The target was a BFD-like [2Fe-2S] binding domain-containing protein from Gammaproteobacteria, and the sequence used may represent just one domain of it.

Target sequence: MKPDCHTAMIQLIQQARDAFPFGVPEAELCGGKCIGCPKKLLELVDTELCDWETRLEHGEVPKLGDISRLGKLCRNVHRGLKRNGVV

The starting binder was a nanobody of 123 residues: EVQLVESGGGLVQAGGSLRLSCAASGFTVSTYIMGWYRQAPGKQRVVVASIDSNGRTDYSNSVKGRFTISRDNAKNTVYLQMNSLKPEDTAVYYCAKVDPPSEEEPFGLKYYWGQGTQVTVSS

Here is the predicted structure of the unmutated complex.
Amino acid sequence: MKPDCHTAMIQLIQQARDAFPFGVPEAELCGGKCIGCPKKLLELVDTELCDWETRLEHGEVPKLGDISRLGKLCRNVHRGLKRNGVV
Amino acid sequence: EVQLVESGGGLVQAGGSLRLSCAASGFTVSTYIMGWYRQAPGKQRVVVASIDSNGRTDYSNSVKGRFTISRDNAKNTVYLQMNSLKPEDTAVYYCAKVDPPSEEEPFGLKYYWGQGTQVTVSS
Repeated sequence: MKPDCHTAMIQLIQQARDAFPFGVPEAELCGGKCIGCPKKLLELVDTELCDWETRLEHGEVPKLGDISRLGKLCRNVHRGLKRNGVV
Repeated sequence: EVQLVESGGGLVQAGGSLRLSCAASGFTVSTYIMGWYRQAPGKQRVVVASIDSNGRTDYSNSVKGRFTISRDNAKNTVYLQMNSLKPEDTAVYYCAKVDPPSEEEPFGLKYYWGQGTQVTVSS
């Protein structure tokens, strides 16, 4: 495999979409008794993932810093969701 | 098995130039993402230049136009040519092999670092 920044961002986006339950209605998250705002956390990360998917489709090549920042967001959201048992 | 050895740092006057080298072993530099990072005292390590497997380069705004990353595939070595050096460029400079996210680190890049080389720019 020959990694580049485009491929690395695609890999990050795919792993985030595999890890987060974007299709689950809010009423079914944490049995309806969420701590904090799991729905808003999912919306935040989904917005960023969609933004990068669009930018990649238009030929933008991400920088290493872009990948690191998105990864940090995903990690922080994952921690918040794990606290609620969502992931 | 992955090893990165930086060299070429030193003391230089403002306006001067230095060329850093990063000799790699255990992998082929041309097939991976390689970066130069720097860490000033009391600050976080930040990327200043990168070159990917397609030869595409990128630079931070603070060094763009002054620094050039390149590689010599025959020597398995990555370079950072630093021109028009300023006192704010003073830092320890690190070479890195940068791996994409994996099952072990699904949301982050994985770094393999060299030992670093000190660059000091005097006014």

The site was largely helical. Target Leu12, Ala16, Phe20 and Cys74 offered a nonpolar patch to the binder's CDR3 loop, with polar Gln15 and Arg75 alongside, while target Pro3, Asp4 and Leu64 met CDR1 and CDR2. Numbering is sequential along each chain and follows no antibody scheme.

None of these binders was made or assayed; all structures and outcomes were computed. Each mutant was compared with the parent sequence, meaning the best design up to that point.

## Mutant 1: positions 103 and 108

According to the model, changing glutamate 103 to lysine and glycine 108 to asparagine likely enhanced binding. Gly108 had only grazed target Arg75, whereas Asn108 lay against it and formed a hydrogen bond, as suits an amide beside an arginine. Residue 103 merely brushed target Gln15 before and after, although the backbone hydrogen bond to that glutamine passed from binder Pro106 to Ser102 and Phe107. Asparagine offered the clearer explanation, but neither mutation was tested alone. Both entered the parent sequence.

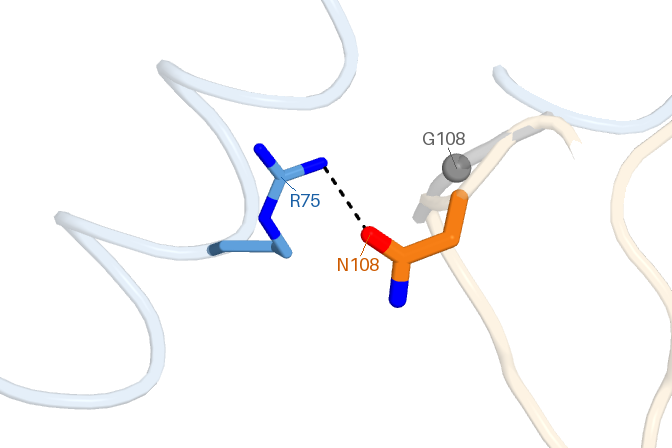
Glycine 108 to asparagine beside target Arg75, with the old side chain in gray, the new in orange and target residues in blue. Here and below, any dashes link polar atoms that lie close in one sampled model; the description keeps to bonds found in a majority of the models.

## Mutant 2: position 101

The computed effect of proline 101 to alanine was negative for binding. The proline ring had rested on target Leu12, while alanine only skimmed target Gln11 and Gln15. Losing a nonpolar contact, and perhaps some CDR3 rigidity, could explain the decline. Proline was retained.

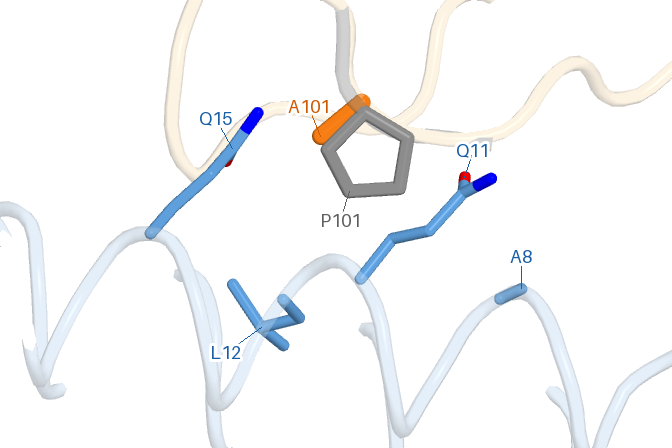
Proline 101 to alanine near target Ala8, Gln11, Leu12 and Gln15.

## Mutant 3: position 33

With isoleucine 33 changed to leucine, the binder was predicted to bind more avidly. This CDR1 residue kept its contacts with target Asp4, Cys5 and Leu64 but left Pro3. Binder Val47 replaced Ser50 and Val98 against target Leu64, and binder Asn54 lost its hydrogen bond to target Asp4. These exchanges did not clearly explain the gain, though leucine, which branches farther from the backbone, may have fitted better. Leu33 was carried forward.

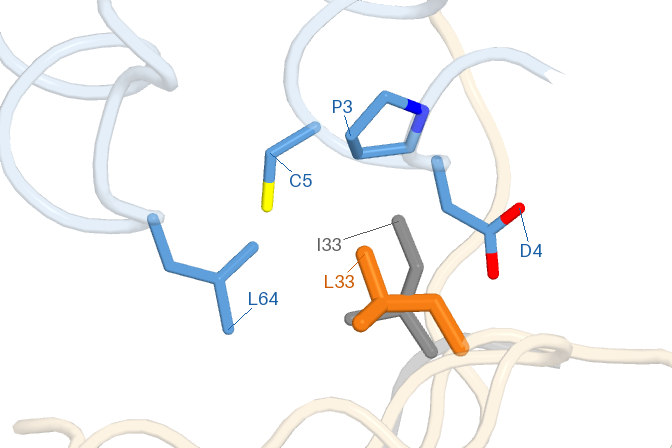
Isoleucine 33 to leucine among target Pro3, Asp4, Cys5 and Leu64.

## Mutant 4: position 98

Introducing valine 98 to phenylalanine into the parent sequence greatly loosened its modelled grip. Valine had sat just within reach of target Leu64, and the mutant could not be placed reliably on the target. The aromatic ring may have been too bulky for the base of CDR3, so light contact need not mean spare room. Valine stayed.

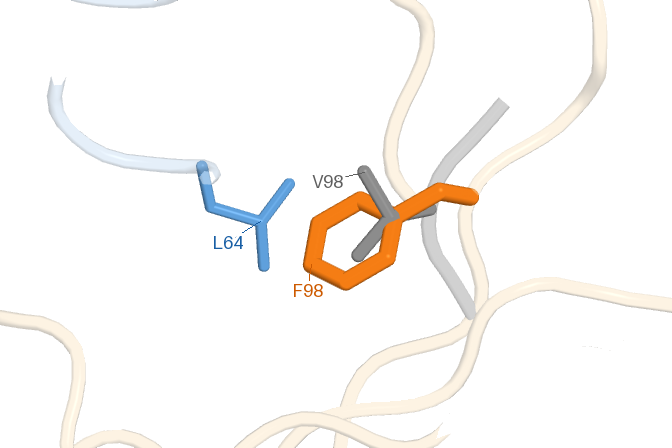
Valine 98 to phenylalanine near target Leu64, with the mutant laid onto the parent's pose.

## Mutant 5: positions 50 and 54

On changing serine 50 to aspartate and asparagine 54 to phenylalanine, the predicted complex weakened. Both CDR2 positions turned marginal contacts into closer ones, Asp50 with target Leu64 and Phe54 with target Met1, Lys2 and Pro3. However, binder Val47 lost its hold on target Leu64. Pressing a charge against that leucine may have cost more than the added contact repaid. The pair was dropped.

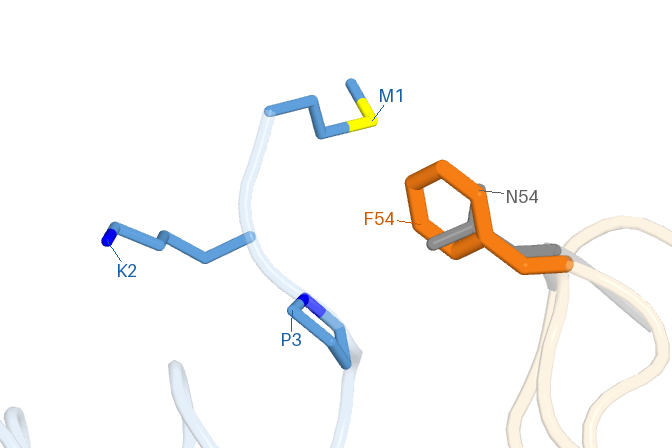
Asparagine 54 to phenylalanine beside target Met1, Lys2 and Pro3.

## Mutant 6: position 100

The model suggested that proline 100 to glycine diminished binding. Proline had leaned on target Ala8 and Gln11, which glycine scarcely reached. Other binder residues gained contacts, but Tyr111 lost its hydrogen bond to target Ser68. Glycine removes surface and frees the backbone, and either could have hurt this loop. Pro100 remained.

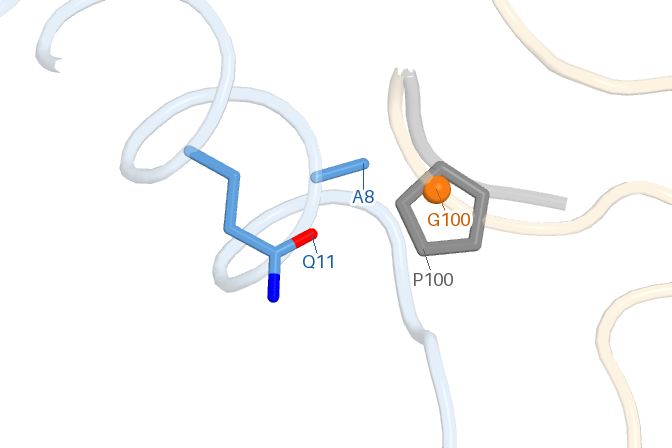
Proline 100 to glycine next to target Ala8 and Gln11.

## Mutant 7: positions 53 and 107

Computed against the parent sequence, serine 53 to lysine with phenylalanine 107 to leucine was strongly negative for binding. Ser53 had hydrogen-bonded to target Asp4, and Phe107 had nestled among target Leu12, Ala16, Phe20, Cys74 and their neighbours. No trustworthy binding arrangement emerged. Leucine may have underfilled the aromatic ring's space, or lysine may have been too long to replace serine. Neither was kept.

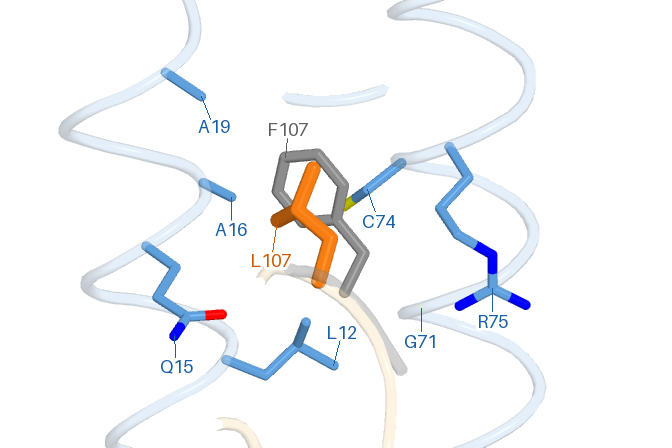
Phenylalanine 107 to leucine amid target residues including Leu12, Ala16, Cys74 and Arg75.

## Mutant 8: positions 52 and 107

With aspartate 52 to threonine and phenylalanine 107 to isoleucine, the binder was expected to bind far less avidly. Removing the charge of Asp52 might have eased repulsion from target Asp4, yet the mutant had no dependable placement. A second aliphatic replacement pointed to a need for the ring of Phe107 against target Leu12 and Phe20, although a partner mutation again clouded the inference. The parent sequence stood.

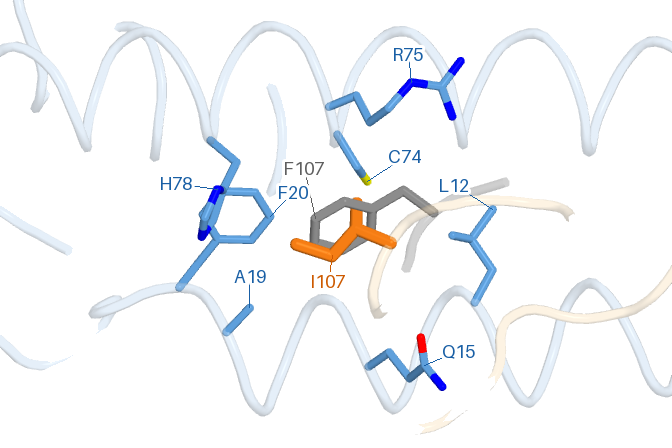
Phenylalanine 107 to isoleucine amid target residues including Leu12, Phe20, Arg75 and His78.

## Mutant 9: positions 31 and 108

Adding threonine 31 to aspartate and asparagine 108 to glycine sharply loosened the predicted grip. Asp31 reached target Lys2, where threonine had lacked a steady partner. Gly108, however, surrendered the hydrogen bond and close contact with target Arg75, and binder Leu33 slipped off target Asp4. These losses apparently outweighed any new charge attraction, and the mutant was set aside.

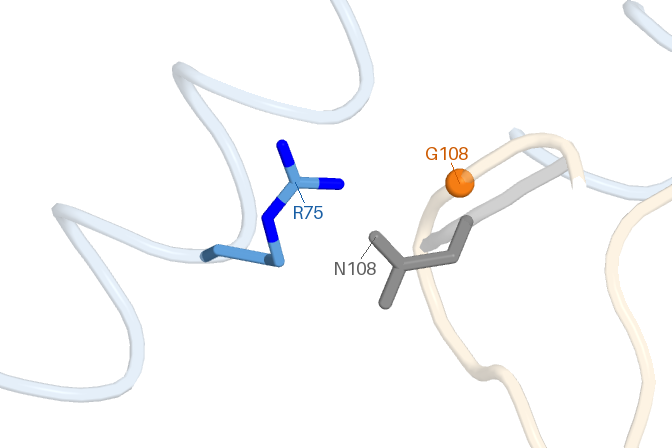
Asparagine 108 to glycine beside target Arg75.

## Mutant 10: positions 33 and 56

After leucine 33 to arginine and arginine 56 to threonine, the modelled complex weakened greatly. Leu33 had touched target Asp4, Cys5 and Leu64, and Arg56 had lain against target Pro3. The mutant's position was too uncertain to assign new contacts. A long, charged side chain at 33 plausibly suited its partly nonpolar surroundings poorly, despite the nearby aspartate. Both mutations were discarded.

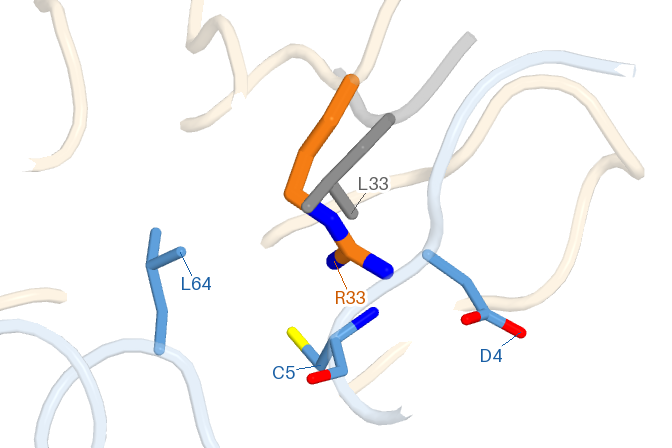
Leucine 33 to arginine near target Asp4, Cys5 and Leu64.

## Mutant 11: position 101

By the model's account, proline 101 to alanine, now in a parent sequence carrying Leu33, likely diminished binding severely. Contact with target Leu12 again gave way to glancing contacts with Gln11 and Gln15, and binder Ser50 replaced Val47 against target Leu64. Seeing the same direction in two backgrounds strengthened the case for proline, which stayed.

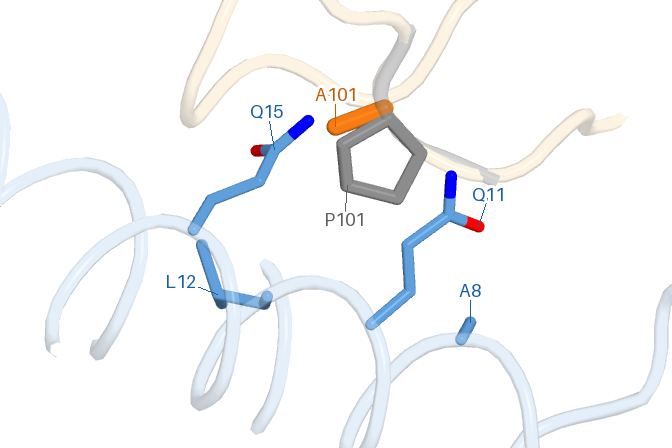
Proline 101 to alanine, shown with target Ala8, Gln11, Leu12 and Gln15.

## Mutant 12: positions 103 and 109

The computed outcome of lysine 103 to tyrosine with leucine 109 to tyrosine was heavily negative. Lys103 had hardly met target Gln15, whereas Leu109 had made a nonpolar contact with target Ile67. The mutant yielded no convincing complex. A larger, more polar ring at 109 may have crowded that contact, though position 103 could also have contributed. Neither tyrosine was adopted.

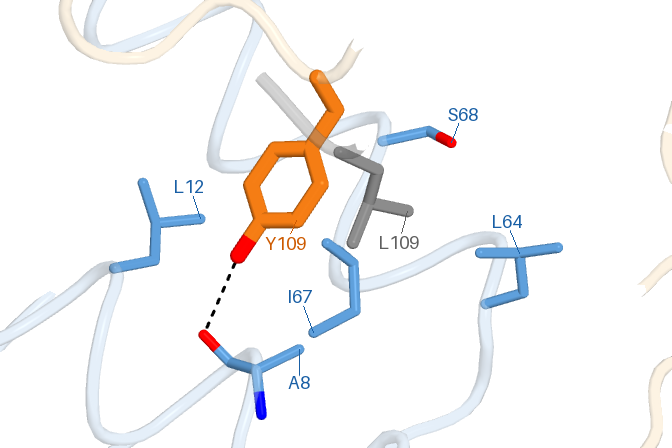
Leucine 109 to tyrosine among target Ala8, Leu12, Leu64, Ile67 and Ser68.

## Mutant 13: positions 102 and 108

With serine 102 to aspartate and asparagine 108 to glycine, the binder was predicted to hold the target much less tightly. Residue 102 kept its hydrogen bond to target Gln15, which ran through the binder's backbone and so needed no particular side chain. Gly108 again lost the hydrogen bond and close contact with target Arg75, making it the likelier cause. The parent sequence was unchanged.

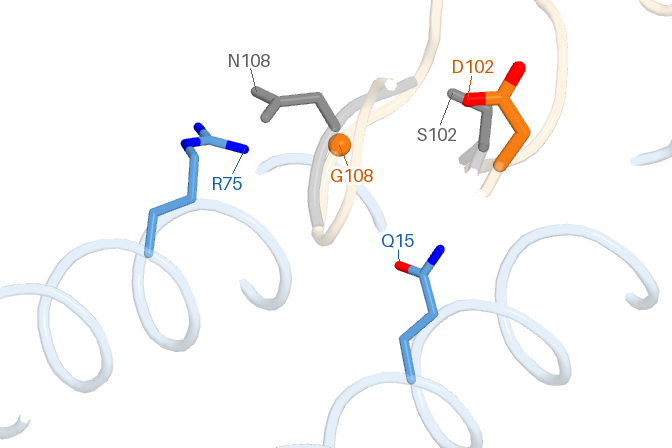
Serine 102 to aspartate and asparagine 108 to glycine, with target Gln15 and Arg75.

## Mutant 14: positions 101 and 103

Grafting proline 101 to valine and lysine 103 to histidine onto the parent sequence greatly reduced its computed grip. Pro101 had covered target Leu12, while Lys103 had only brushed target Gln15. The new contacts could not be determined with confidence. Valine is nonpolar but lacks proline's backbone constraint, so loop shape may have mattered here. Both mutations were rejected.

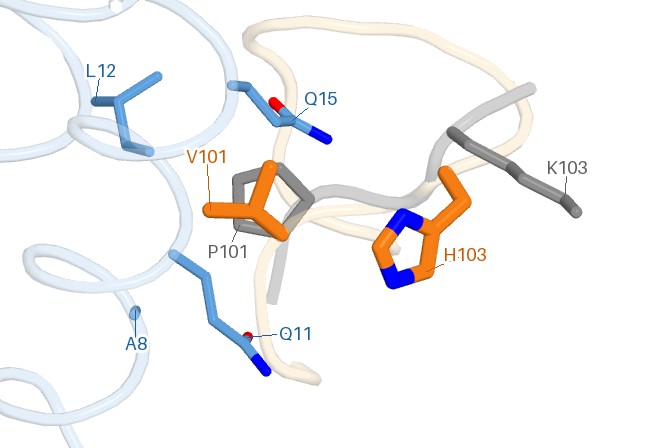
Proline 101 to valine and lysine 103 to histidine near target Ala8, Gln11, Leu12 and Gln15.

## Mutant 15: positions 108 and 111

Owing to asparagine 108 to glutamine together with tyrosine 111 to phenylalanine, the predicted complex strengthened. Gln108 still lay against target Arg75, but without the hydrogen bond. Phe111, lacking tyrosine's hydroxyl, lost the bond to target Ser68 and had no steady contact, and binder Phe107 left target Gly71. The contacts did not explain the gain, but they suggested that neither hydrogen bond was essential. This mutant became the parent sequence.

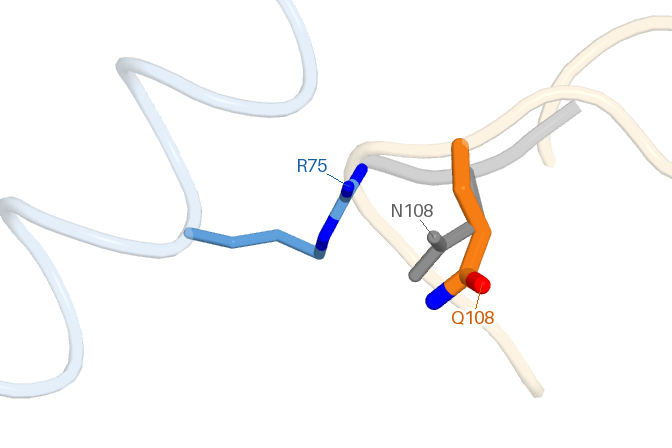
Asparagine 108 to glutamine beside target Arg75.

## Mutant 16: positions 100 and 101

The model indicated that proline 100 to threonine with proline 101 to serine likely caused a large loss of binding. The prolines had together covered target Ala8, Gln11 and Leu12, and the mutant could not be positioned with any certainty. More flexible, polar residues probably matched this largely nonpolar helix face poorly. Both prolines were retained.

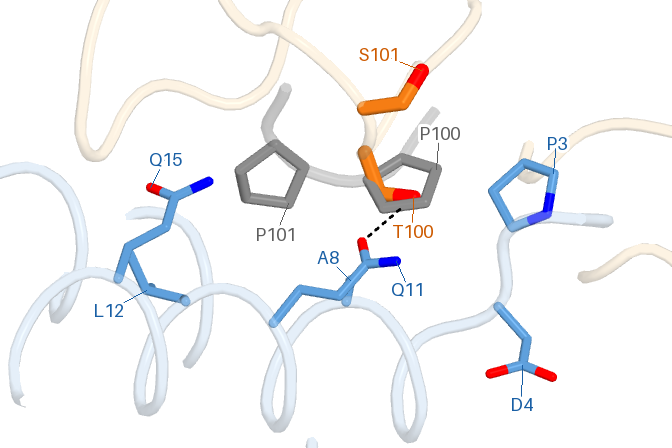
Proline 100 to threonine and proline 101 to serine near target residues including Ala8, Gln11 and Leu12.

## Mutant 17: positions 33 and 108

With leucine 33 to isoleucine and glutamine 108 to glycine, both starting residues, the binder was expected to bind far less avidly. Ile33 regained target Pro3, and the CDR2 hydrogen bonds rearranged. Gly108 fell away from target Arg75, while binder Pro101 lost target Ala8. The result agreed with earlier mutants at both positions, without showing how the loss was shared. Neither reversion was kept.

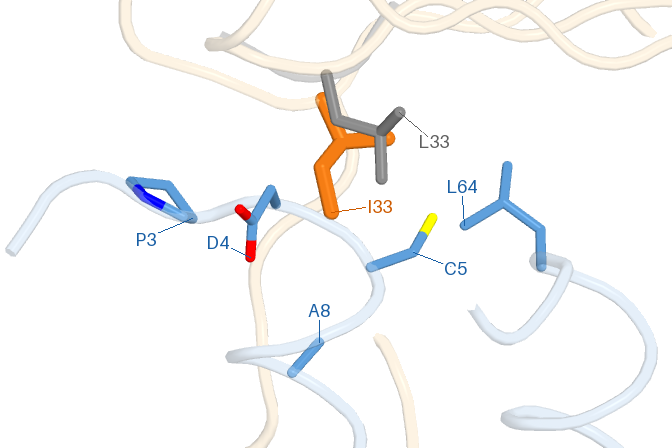
Leucine 33 to isoleucine among target Pro3, Asp4, Cys5, Ala8 and Leu64.

## Mutant 18: positions 31 and 103

Introducing threonine 31 to aspartate and lysine 103 to glutamate drastically loosened the modelled grip. Thr31 had lacked a steady contact and Lys103 had only grazed target Gln15, so the old contacts offered no explanation, and no reliable new arrangement was found. The shift toward negative charge may have mattered. The pair was not carried forward.

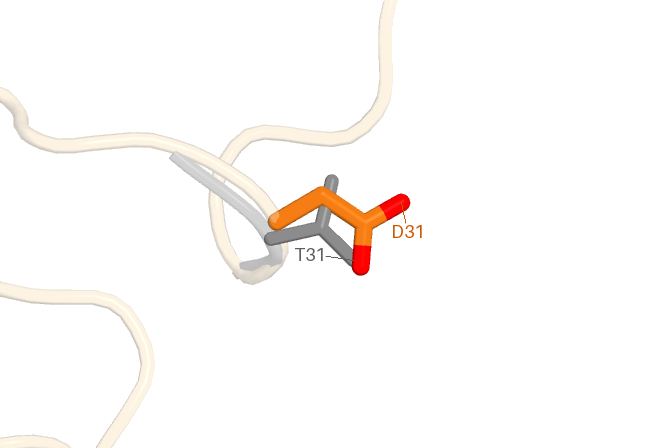
Threonine 31 to aspartate, laid onto the parent's pose, with no target residue close enough to draw.

## The resulting design

Mutant 15 was the best overall and was predicted to bind far better than the starting nanobody. It carried isoleucine 33 to leucine, glutamate 103 to lysine, glycine 108 to glutamine and tyrosine 111 to phenylalanine.

Final sequence: EVQLVESGGGLVQAGGSLRLSCAASGFTVSTYLMGWYRQAPGKQRVVVASIDSNGRTDYSNSVKGRFTISRDNAKNTVYLQMNSLKPEDTAVYYCAKVDPPSKEEPFQLKFYWGQGTQVTVSS

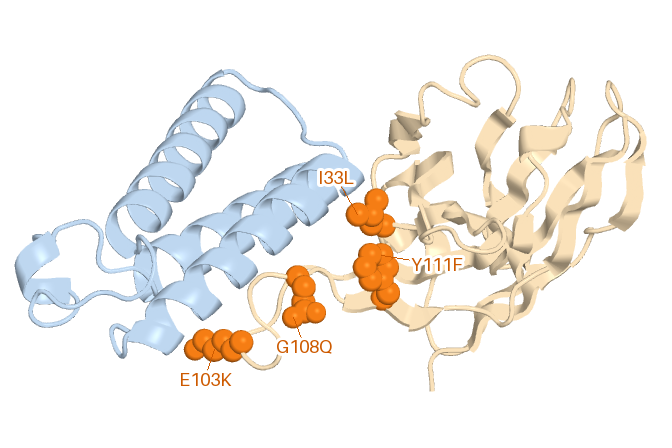
The whole final complex, with the target in pale blue, the binder in pale orange and side chains that differ from the start as orange spheres.

## What the target wanted

The predictions favored an interface carried mainly by the binder's CDR3. Prolines at 100 and 101 supplied rigid, nonpolar surface against target Ala8, Gln11 and Leu12. Aromatic Phe107 occupied the patch around target Leu12, Phe20 and Cys74, an amide side chain at 108 lay along target Arg75, and Leu109 met target Ile67. Outside that loop, leucine was preferred to isoleucine at binder position 33, beside target Leu64, and small, polar Ser53 hydrogen-bonded to target Asp4. Binder Lys103 and Phe111 belonged to favorable pairs, but their separate value remained unknown.

The predictions argued most directly against replacing either proline or putting phenylalanine at 98. Paired mutations also cautioned against glycine at 108, aliphatic residues at 107, tyrosine at 109 and charges beside target Leu64. Overall, they appeared to favor a close fit and a constrained loop over simply adding contacts or hydrogen bonds.